Replacements in an antibody Fv against a ribbon-helix-helix protein

The target is a ribbon-helix-helix domain-containing protein from Alphaproteobacteria, possibly one domain of it: MAEVRAEGAPTIALDPGDQRLEKHSVTLFQHRTSLSLEPPFWAALRRLAAARGQSLNALIAEIDAARSGNLSSALRVWVLQQISAGR

The starting Fv, numbered sequentially along each chain: VH: QVQLQQPGAELVMPGASVKLSCKASGYTFTNNAIHWVKQRPGEGLEWIGEIAVGSGFTNDNQKFKGKATLTVDKSSSTAYMQLSSLTSEDSAVYYCARTDKYEGSIFASAYWGQGTSVTVSS VL: DIQMTQSPSSLSASLGGKVTITCKASQDISDEFAWYQHKPGKGPRLLIHYASKLAPGIPSRFSGSGSGRDYSFSISNLEPVDIATYYCLQSDFSVTFGAGTKLELK

A model of the two together, with the target as the first chain:
Amino acid sequence: MAEVRAEGAPTIALDPGDQRLEKHSVTLFQHRTSLSLEPPFWAALRRLAAARGQSLNALIAEIDAARSGNLSSALRVWVLQQISAGR
Amino acid sequence: QVQLQQPGAELVMPGASVKLSCKASGYTFTNNAIHWVKQRPGEGLEWIGEIAVGSGFTNDNQKFKGKATLTVDKSSSTAYMQLSSLTSEDSAVYYCARTDKYEGSIFASAYWGQGTSVTVSS
Amino acid sequence: DIQMTQSPSSLSASLGGKVTITCKASQDISDEFAWYQHKPGKGPRLLIHYASKLAPGIPSRFSGSGSGRDYSFSISNLEPVDIATYYCLQSDFSVTFGAGTKLELK
Repeated sequence: MAEVRAEGAPTIALDPGDQRLEKHSVTLFQHRTSLSLEPPFWAALRRLAAARGQSLNALIAEIDAARSGNLSSALRVWVLQQISAGR
Repeated sequence: QVQLQQPGAELVMPGASVKLSCKASGYTFTNNAIHWVKQRPGEGLEWIGEIAVGSGFTNDNQKFKGKATLTVDKSSSTAYMQLSSLTSEDSAVYYCARTDKYEGSIFASAYWGQGTSVTVSS
Repeated sequence: DIQMTQSPSSLSASLGGKVTITCKASQDISDEFAWYQHKPGKGPRLLIHYASKLAPGIPSRFSGSGSGRDYSFSISNLEPVDIATYYCLQSDFSVTFGAGTKLELK
């Protein structure tokens, strides 16, 4: 009889496209600024903005107003917090 | 059911201010942003701005800076837009809208008020 | 700001006919894109969302397509109730309406 093989830890799989920075222009308090994030973070921000009934620019501007660190870091941290809370 | 109630008309003097109301019902008011839209006679729809009801944070069209001020009163479930220093260019119908998520689009299931017709006359 | 160029500005068509309206964005946008019908004295009515999906209760004679910069909207089997102004909308980063297309019947 063939033995059922126990599986080890899952292989780490990373899509190379998901690691590439994607640049978008946003308007924050009447200043155009360039913002670069990886595609999964852009997708999460769009989904979370839609859940709040906000445009993406409005959500980014609100996070920008609340941050203490640089904007890209604040956005990634905020996305992580939302996902960790089941959002 | 979701409703946004707006007064039908406002007649105002040039140079004055007017505060337009948008009374929300049928949902938890703080869950969604409220958007405001202008339409002058014979012209298209123009987005004025949005307010996140929970935090009161606003995101405004640059063209309306200094003209329109968005606020909310959570206790009455009412959004407000104040228009200042009125001129004939401000004569228009003003709509409020609640956006909703529907498969990734924030305007997909938007609920609109019937609009307030503002007339600025001397 | 993203510009939306909506064409044509007005249309005249026959009952039972088909019309097509287009919108072109000044840069690539996501599928956060919708089509609205607006009649005087009423709030705008959502017809198409996410570029191509019918809103609830909207007849299948309405359709939408497109992605990136180029979007189109069609009404087939035109009825008298379709007399209205039609707007495209993008809501990805900000909110921008097209200038509108006024539809009249011959």

All structures and effects here are computed rather than measured, and may not reflect real binding.

1. Would heavy H35T be considered an affinity-maturing change? Result: No, it is predicted to erode affinity sharply. Heavy H35, in CDR-H1, hydrogen-bonds to the backbone of target G53, and the mutant has no reliable pose. Threonine is probably too short to reach that loop. The starting design remains the parent sequence, meaning the best so far.

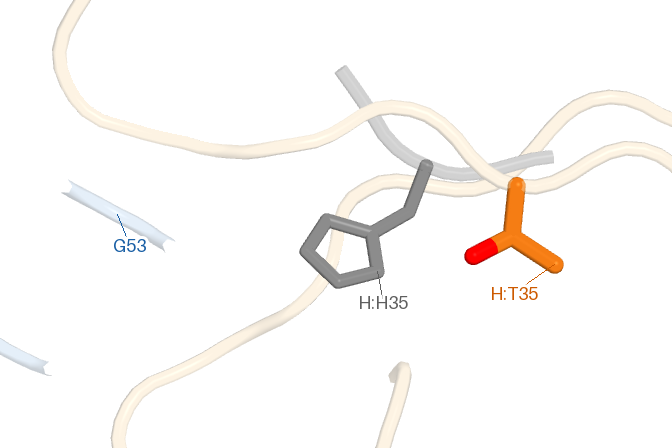
Heavy H35T near target G53, with the old side chain gray, the new one orange and target residues blue. Dashes in these pictures mark polar contacts in a single prediction; the text counts only contacts that most of the models share.

2. Is heavy I106Y one to keep, cut or shrug at? Result: Cut; predicted binding worsens greatly. Heavy I106, in CDR-H3, rests against target A50, Q54 and S55. With tyrosine the model cannot place the binder confidently, perhaps because the long, rigid ring does not fit where a compact branched chain does.

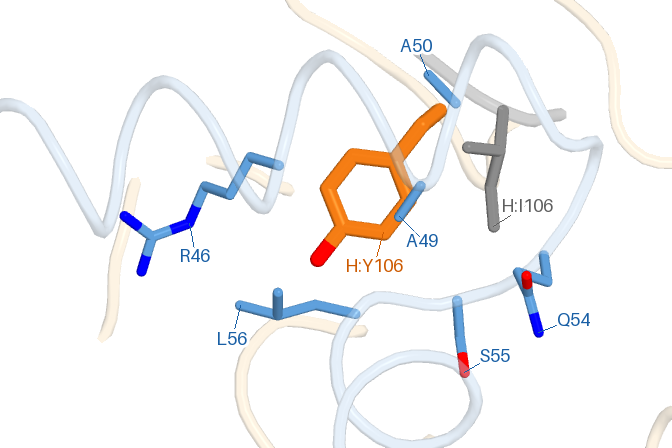
Heavy I106Y with target A50, Q54, S55 and their neighbors.

3. Does the light F93R mutant bind the target more tightly than the parent sequence? Result: No, binding is expected to be far weaker. Light F93, in CDR-L3, nestles among target H24, V26, W42 and L56, and its backbone pairs with target N57. Arginine yields no dependable pose, plausibly because it puts a charge in a largely hydrophobic pocket.

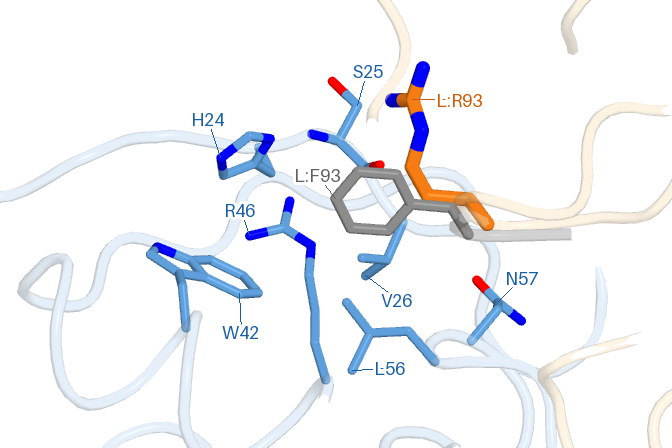
Light F93R, overlaid on the parent's pose, with target H24, V26, W42, L56 and N57.

4. Does heavy F57L mature affinity? Result: No, modelled affinity falls steeply. Heavy F57, in CDR-H2, lies on a target helix at A61, E62 and A65, while the mutant's placement is uncertain. Leucine is also hydrophobic, but this pose may need a broad ring to cover the small alanines.

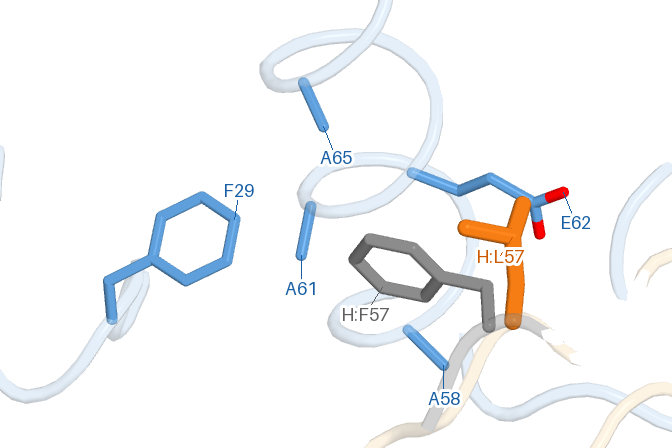
Heavy F57L, overlaid on the parent's pose, with target A61, E62 and A65.

5. What is the call on heavy S55R? Result: Cut; computed binding is much worse. Heavy S55, in CDR-H2, hydrogen-bonds to target E62. Arginine could in principle pair with that glutamate, yet no convincing pose emerges. Its bulk, or repulsion from nearby target R52, may be responsible.

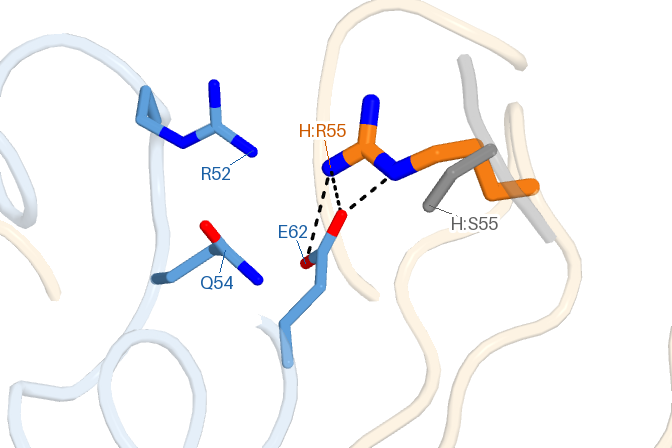
Heavy S55R with target R52, Q54 and E62.

6. Does heavy E50N + heavy F57M bind more tightly than the parent sequence? Result: No, predicted binding is essentially unchanged, though the pose differs. Heavy E50, in CDR-H2, hydrogen-bonds to the side chain and backbone of target S55 and packs against S55 and A58; asparagine instead bonds to the target G53 backbone. Methionine leaves the helix patch that heavy F57 covers for target R52. These contacts may compensate for the lost ones, but neither replacement is carried forward.

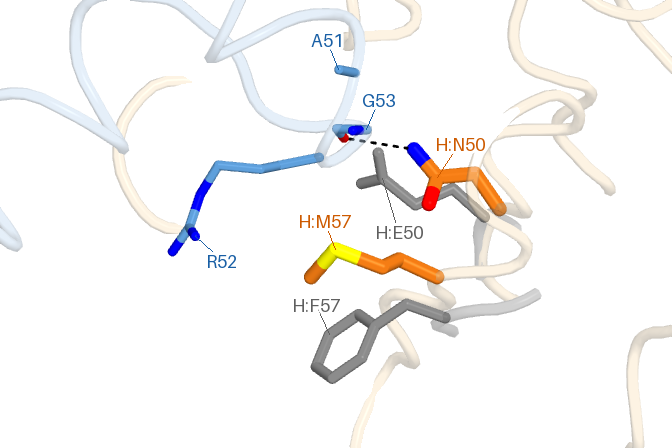
Heavy E50N + heavy F57M with target A51, R52 and G53, the parent overlaid on the mutant's pose.

7. Would heavy N59D count as affinity maturation? Result: No, it is expected to erode affinity. Heavy N59, in CDR-H2, hydrogen-bonds to target S55 and leans on target A58. Aspartate leaves the pose in doubt. Its size is similar, so the added charge or the loss of the amide's hydrogen-bond donor is the likely cause.

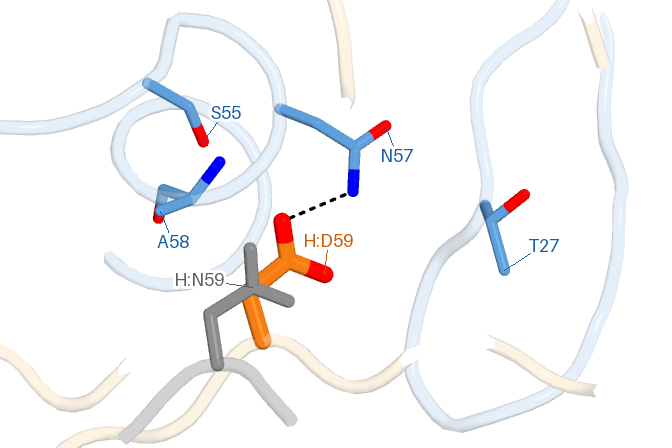
Heavy N59D with target T27, S55, N57 and A58.

8. Keep, cut or indifferent on light S94N? Result: Keep; predicted binding improves, and this mutant becomes the parent sequence. Light S94, in CDR-L3, only grazes target S55, and the longer asparagine brushes both S55 and N57. Heavy K101 meanwhile loses contact with target A51. An amide may suit these polar neighbors, but such faint contacts do not really explain the gain.

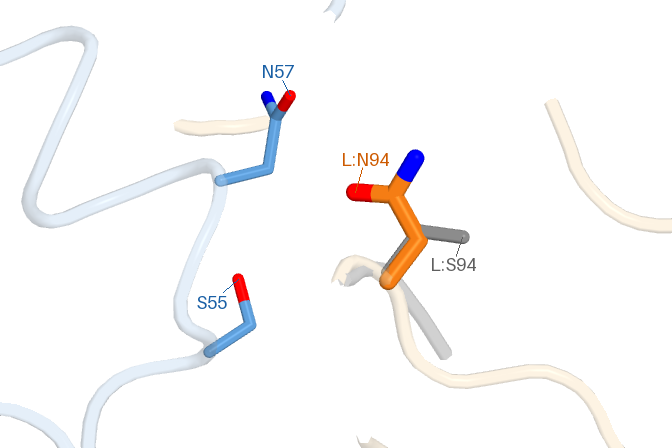
Light S94N with target S55 and N57.

9. Is light F93G + light N94D a tighter binder than the parent sequence? Result: No, modelled binding is far weaker, with no trustworthy pose. Glycine removes the ring from the target W42 pocket and may loosen the backbone that bonds to target S55 and N57. Aspartate adds a charge beside those two residues. The emptied pocket is the likelier culprit, though the effects are not separated.

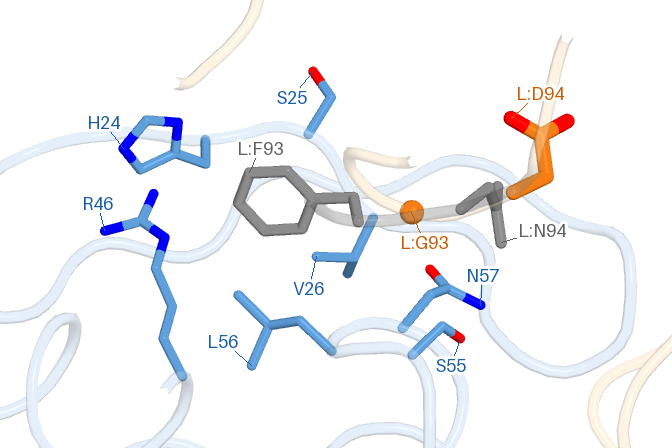
Light F93G + light N94D, overlaid on the parent's pose, with target H24, V26, S55, L56 and N57.

10. Is light D92L an affinity-maturing replacement? Result: No, computed affinity declines. Light D92, in CDR-L3, packs against target R46, forms a salt bridge with it, and shares a backbone hydrogen bond with target L56. Leucine merely skims L56. Heavy A33 and K101 gain contacts with target Q54 and A51, respectively, but these apparently cannot replace the charge pair.

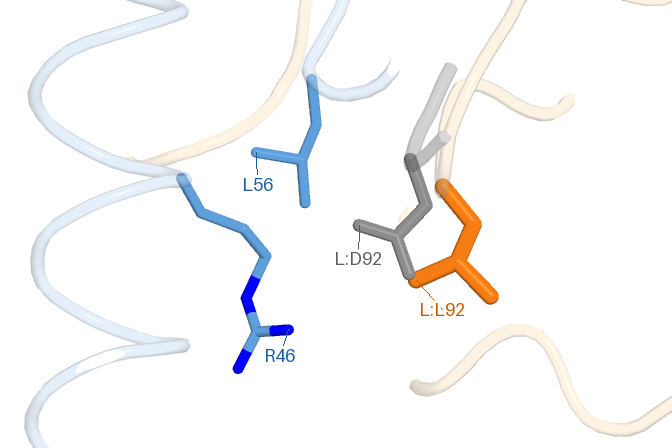
Light D92L with target R46 and L56.

11. What is the verdict on heavy E50Y + light D92Y? Result: Cut; predicted binding worsens severely, and the model settles on no firm pose. Two acids become bulky neutral rings, one where heavy E50 bonds to target S55 and one where light D92 pairs with target R46. Crowding or lost polar contacts at either site could be to blame.

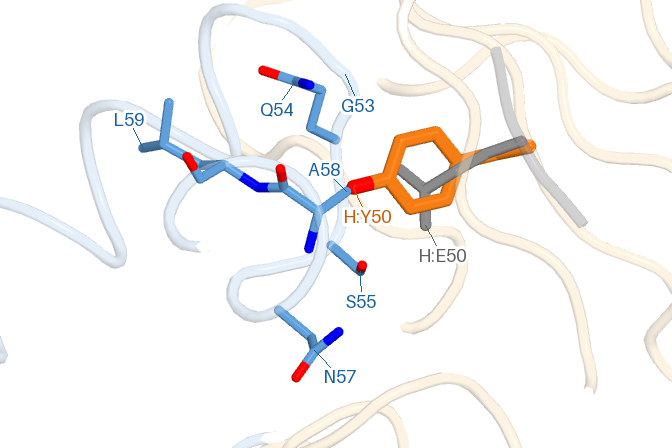
Heavy E50Y, overlaid on the parent's pose, with target G53, Q54, S55 and A58.

12. Does heavy F107L hold the target more tightly than the parent sequence? Result: No, binding is expected to be much weaker, and the pose becomes unreliable. Heavy F107 has no lasting contact with the target, so contacts offer no explanation. Its ring may support the shape of CDR-H3 from within the antibody.

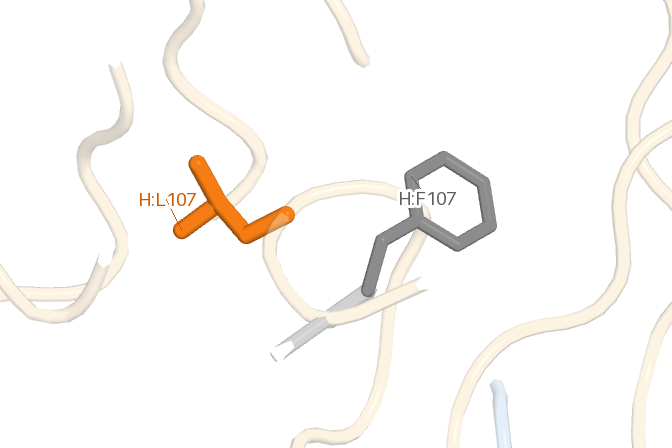
Heavy F107L, with no target residue close enough to draw.

13. Would heavy N31D + heavy N32W be considered affinity-maturing? Result: Yes, the pair is predicted to mature affinity and joins the parent sequence. In CDR-H1, heavy position 31 grazes target A51 and R52 both before and after. Heavy N32 only brushes target A51, R52 and G53, whereas tryptophan packs on G53, where the lack of a side chain may let a flat ring approach. Heavy A33 gains contact with target Q54 and light E32 forms a salt bridge with target R46, while light D92 loses its backbone bond to target L56. Neither replacement can be credited alone.

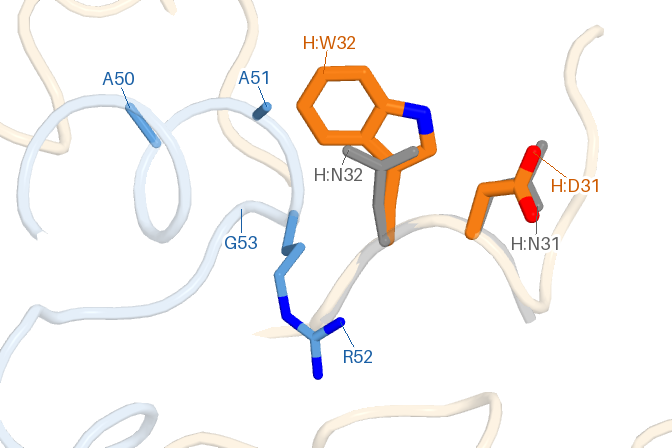
Heavy N31D + heavy N32W with target A50, A51, R52 and G53.

14. Should light S30Y be kept or cut, or does it not matter? Result: Cut; modelled binding worsens. Light S30, in CDR-L1, makes no consistent target contact, while tyrosine reaches target H24. Heavy K101 regains target A51, but the salt bridge from light E32 to target R46 disappears. These contacts do not settle the cause.

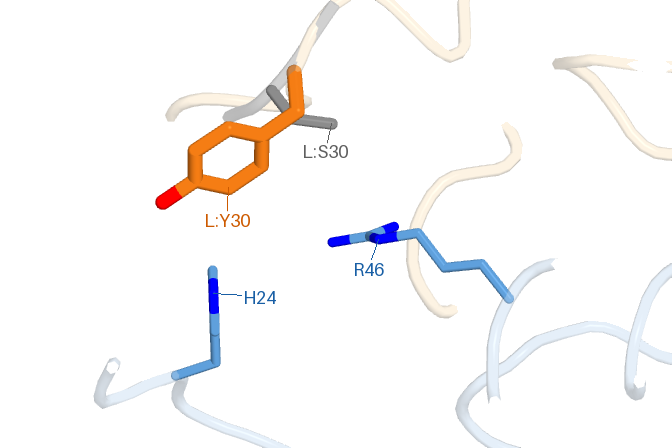
Light S30Y with target H24 and R46.

15. Does heavy I106Y + light S30Y bind more tightly than the parent sequence? Result: No, predicted binding is far weaker. Heavy I106 here rests on target S55, light S30 has no regular partner, and the double mutant cannot be placed with confidence. Each replacement has been unfavorable alone, and the large drop resembles that of heavy I106Y.

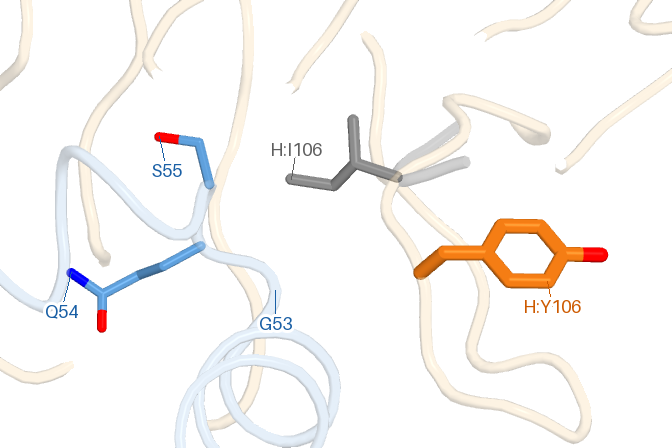
Heavy I106Y, overlaid on the parent's pose, with target G53, Q54 and S55.

16. Does heavy N59Q qualify as affinity maturation? Result: Yes, computed affinity rises, and the parent sequence takes on this replacement. Glutamine keeps asparagine's contacts with target S55 and A58, adds hydrogen bonds to target N57 and the A58 backbone, and packs against N57. One extra methylene seems to bring the neutral amide within reach of more partners. Heavy W32 also gains target A51 and R52, and heavy K101 gains A51, while heavy A33 loses its packing on target G53 and light E32 its salt bridge to target R46.

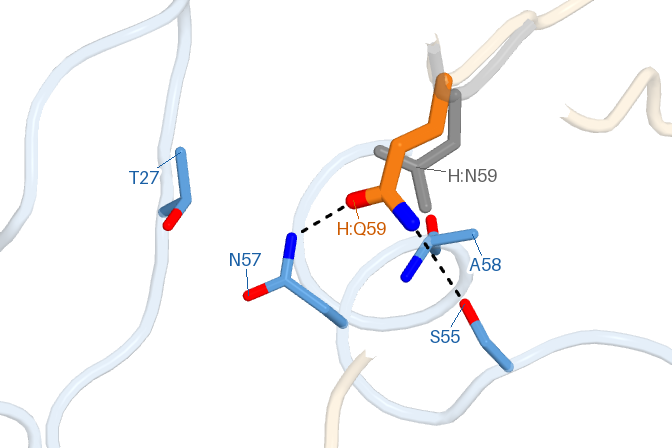
Heavy N59Q with target T27, S55, N57 and A58.

17. On this parent sequence, is light S30Y a keep, a cut or a toss-up? Result: Cut; binding is again expected to worsen. Where serine has no stable contact, tyrosine hydrogen-bonds to target E22 and H24 and packs against H24 and R46. The light E32 salt bridge is already absent, so its loss cannot explain both declines. The added contacts leave this outcome unexplained.

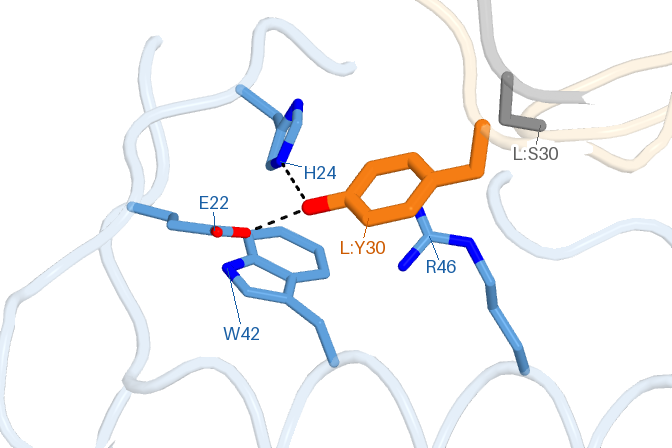
Light S30Y with target E22, H24, W42 and R46.

18. Does the heavy D100Q mutant bind more tightly than the parent sequence? Result: No, modelled binding is weaker. Heavy D100, in CDR-H3, scarcely meets target A50, and glutamine holds no contact. Heavy K101 loses target A51, and light F93 loses a backbone bond to target L56. The aspartate may act indirectly by positioning its loop.

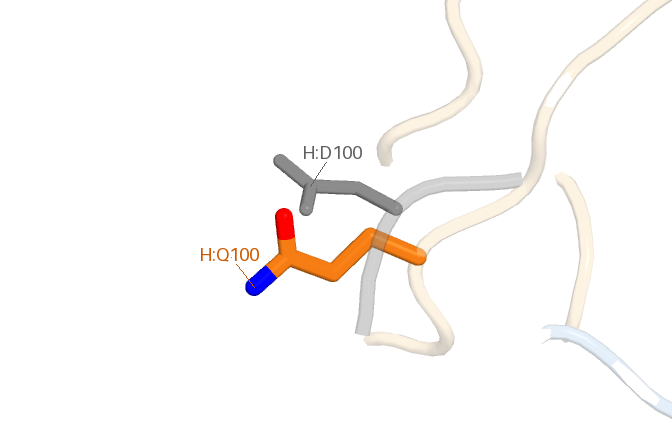
Heavy D100Q, with no target residue close enough to draw.

The best design is the mutant from trial 16, carrying heavy N31D + heavy N32W + heavy N59Q + light S94N. It is predicted to bind far better than the start, with moderate confidence in its interface.

Its sequence: VH: QVQLQQPGAELVMPGASVKLSCKASGYTFTDWAIHWVKQRPGEGLEWIGEIAVGSGFTQDNQKFKGKATLTVDKSSSTAYMQLSSLTSEDSAVYYCARTDKYEGSIFASAYWGQGTSVTVSS VL: DIQMTQSPSSLSASLGGKVTITCKASQDISDEFAWYQHKPGKGPRLLIHYASKLAPGIPSRFSGSGSGRDYSFSISNLEPVDIATYYCLQSDFNVTFGAGTKLELK

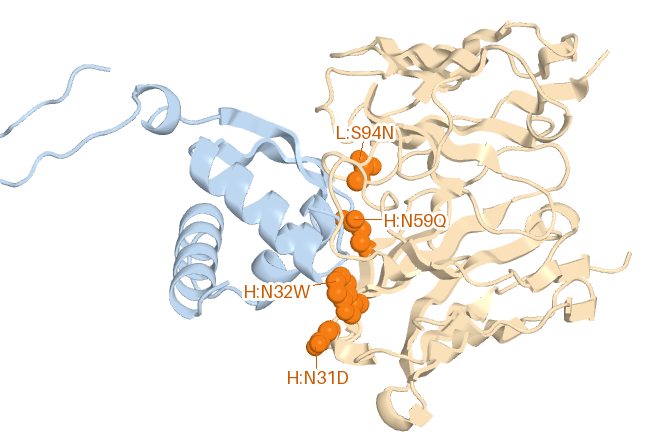
The final complex, with the target pale blue, the binder pale orange and side chains that differ from the start as orange spheres.

What does this target want from a binder? The predictions favor a close fit along target A50 to A58. Heavy A33 pairs backbones with target R52, heavy H35 bonds to target G53, and heavy Y102 and a compact I106 pack alongside. Target S55, N57 and A58 suit polar partners: glutamate at heavy 50 and a long neutral amide at heavy 59. Asparagine at light 94 is also favored, as is heavy W32 over target A51 to G53, tested only with heavy D31.

Around this core, the modelled pose favors phenylalanine at light 93 for the target W42 pocket and at heavy 57 for the helix at target A61 to A65. It also favors an acid at light 92 for target R46 and a small polar residue at heavy 55 for target E62.

The predictions argue against arginine at light 93 or heavy 55, aspartate at heavy 59, and tyrosine at heavy 106 or light 30, even where it adds contacts. They also favor leaving heavy D100 and F107 in place, although neither has much contact with the target.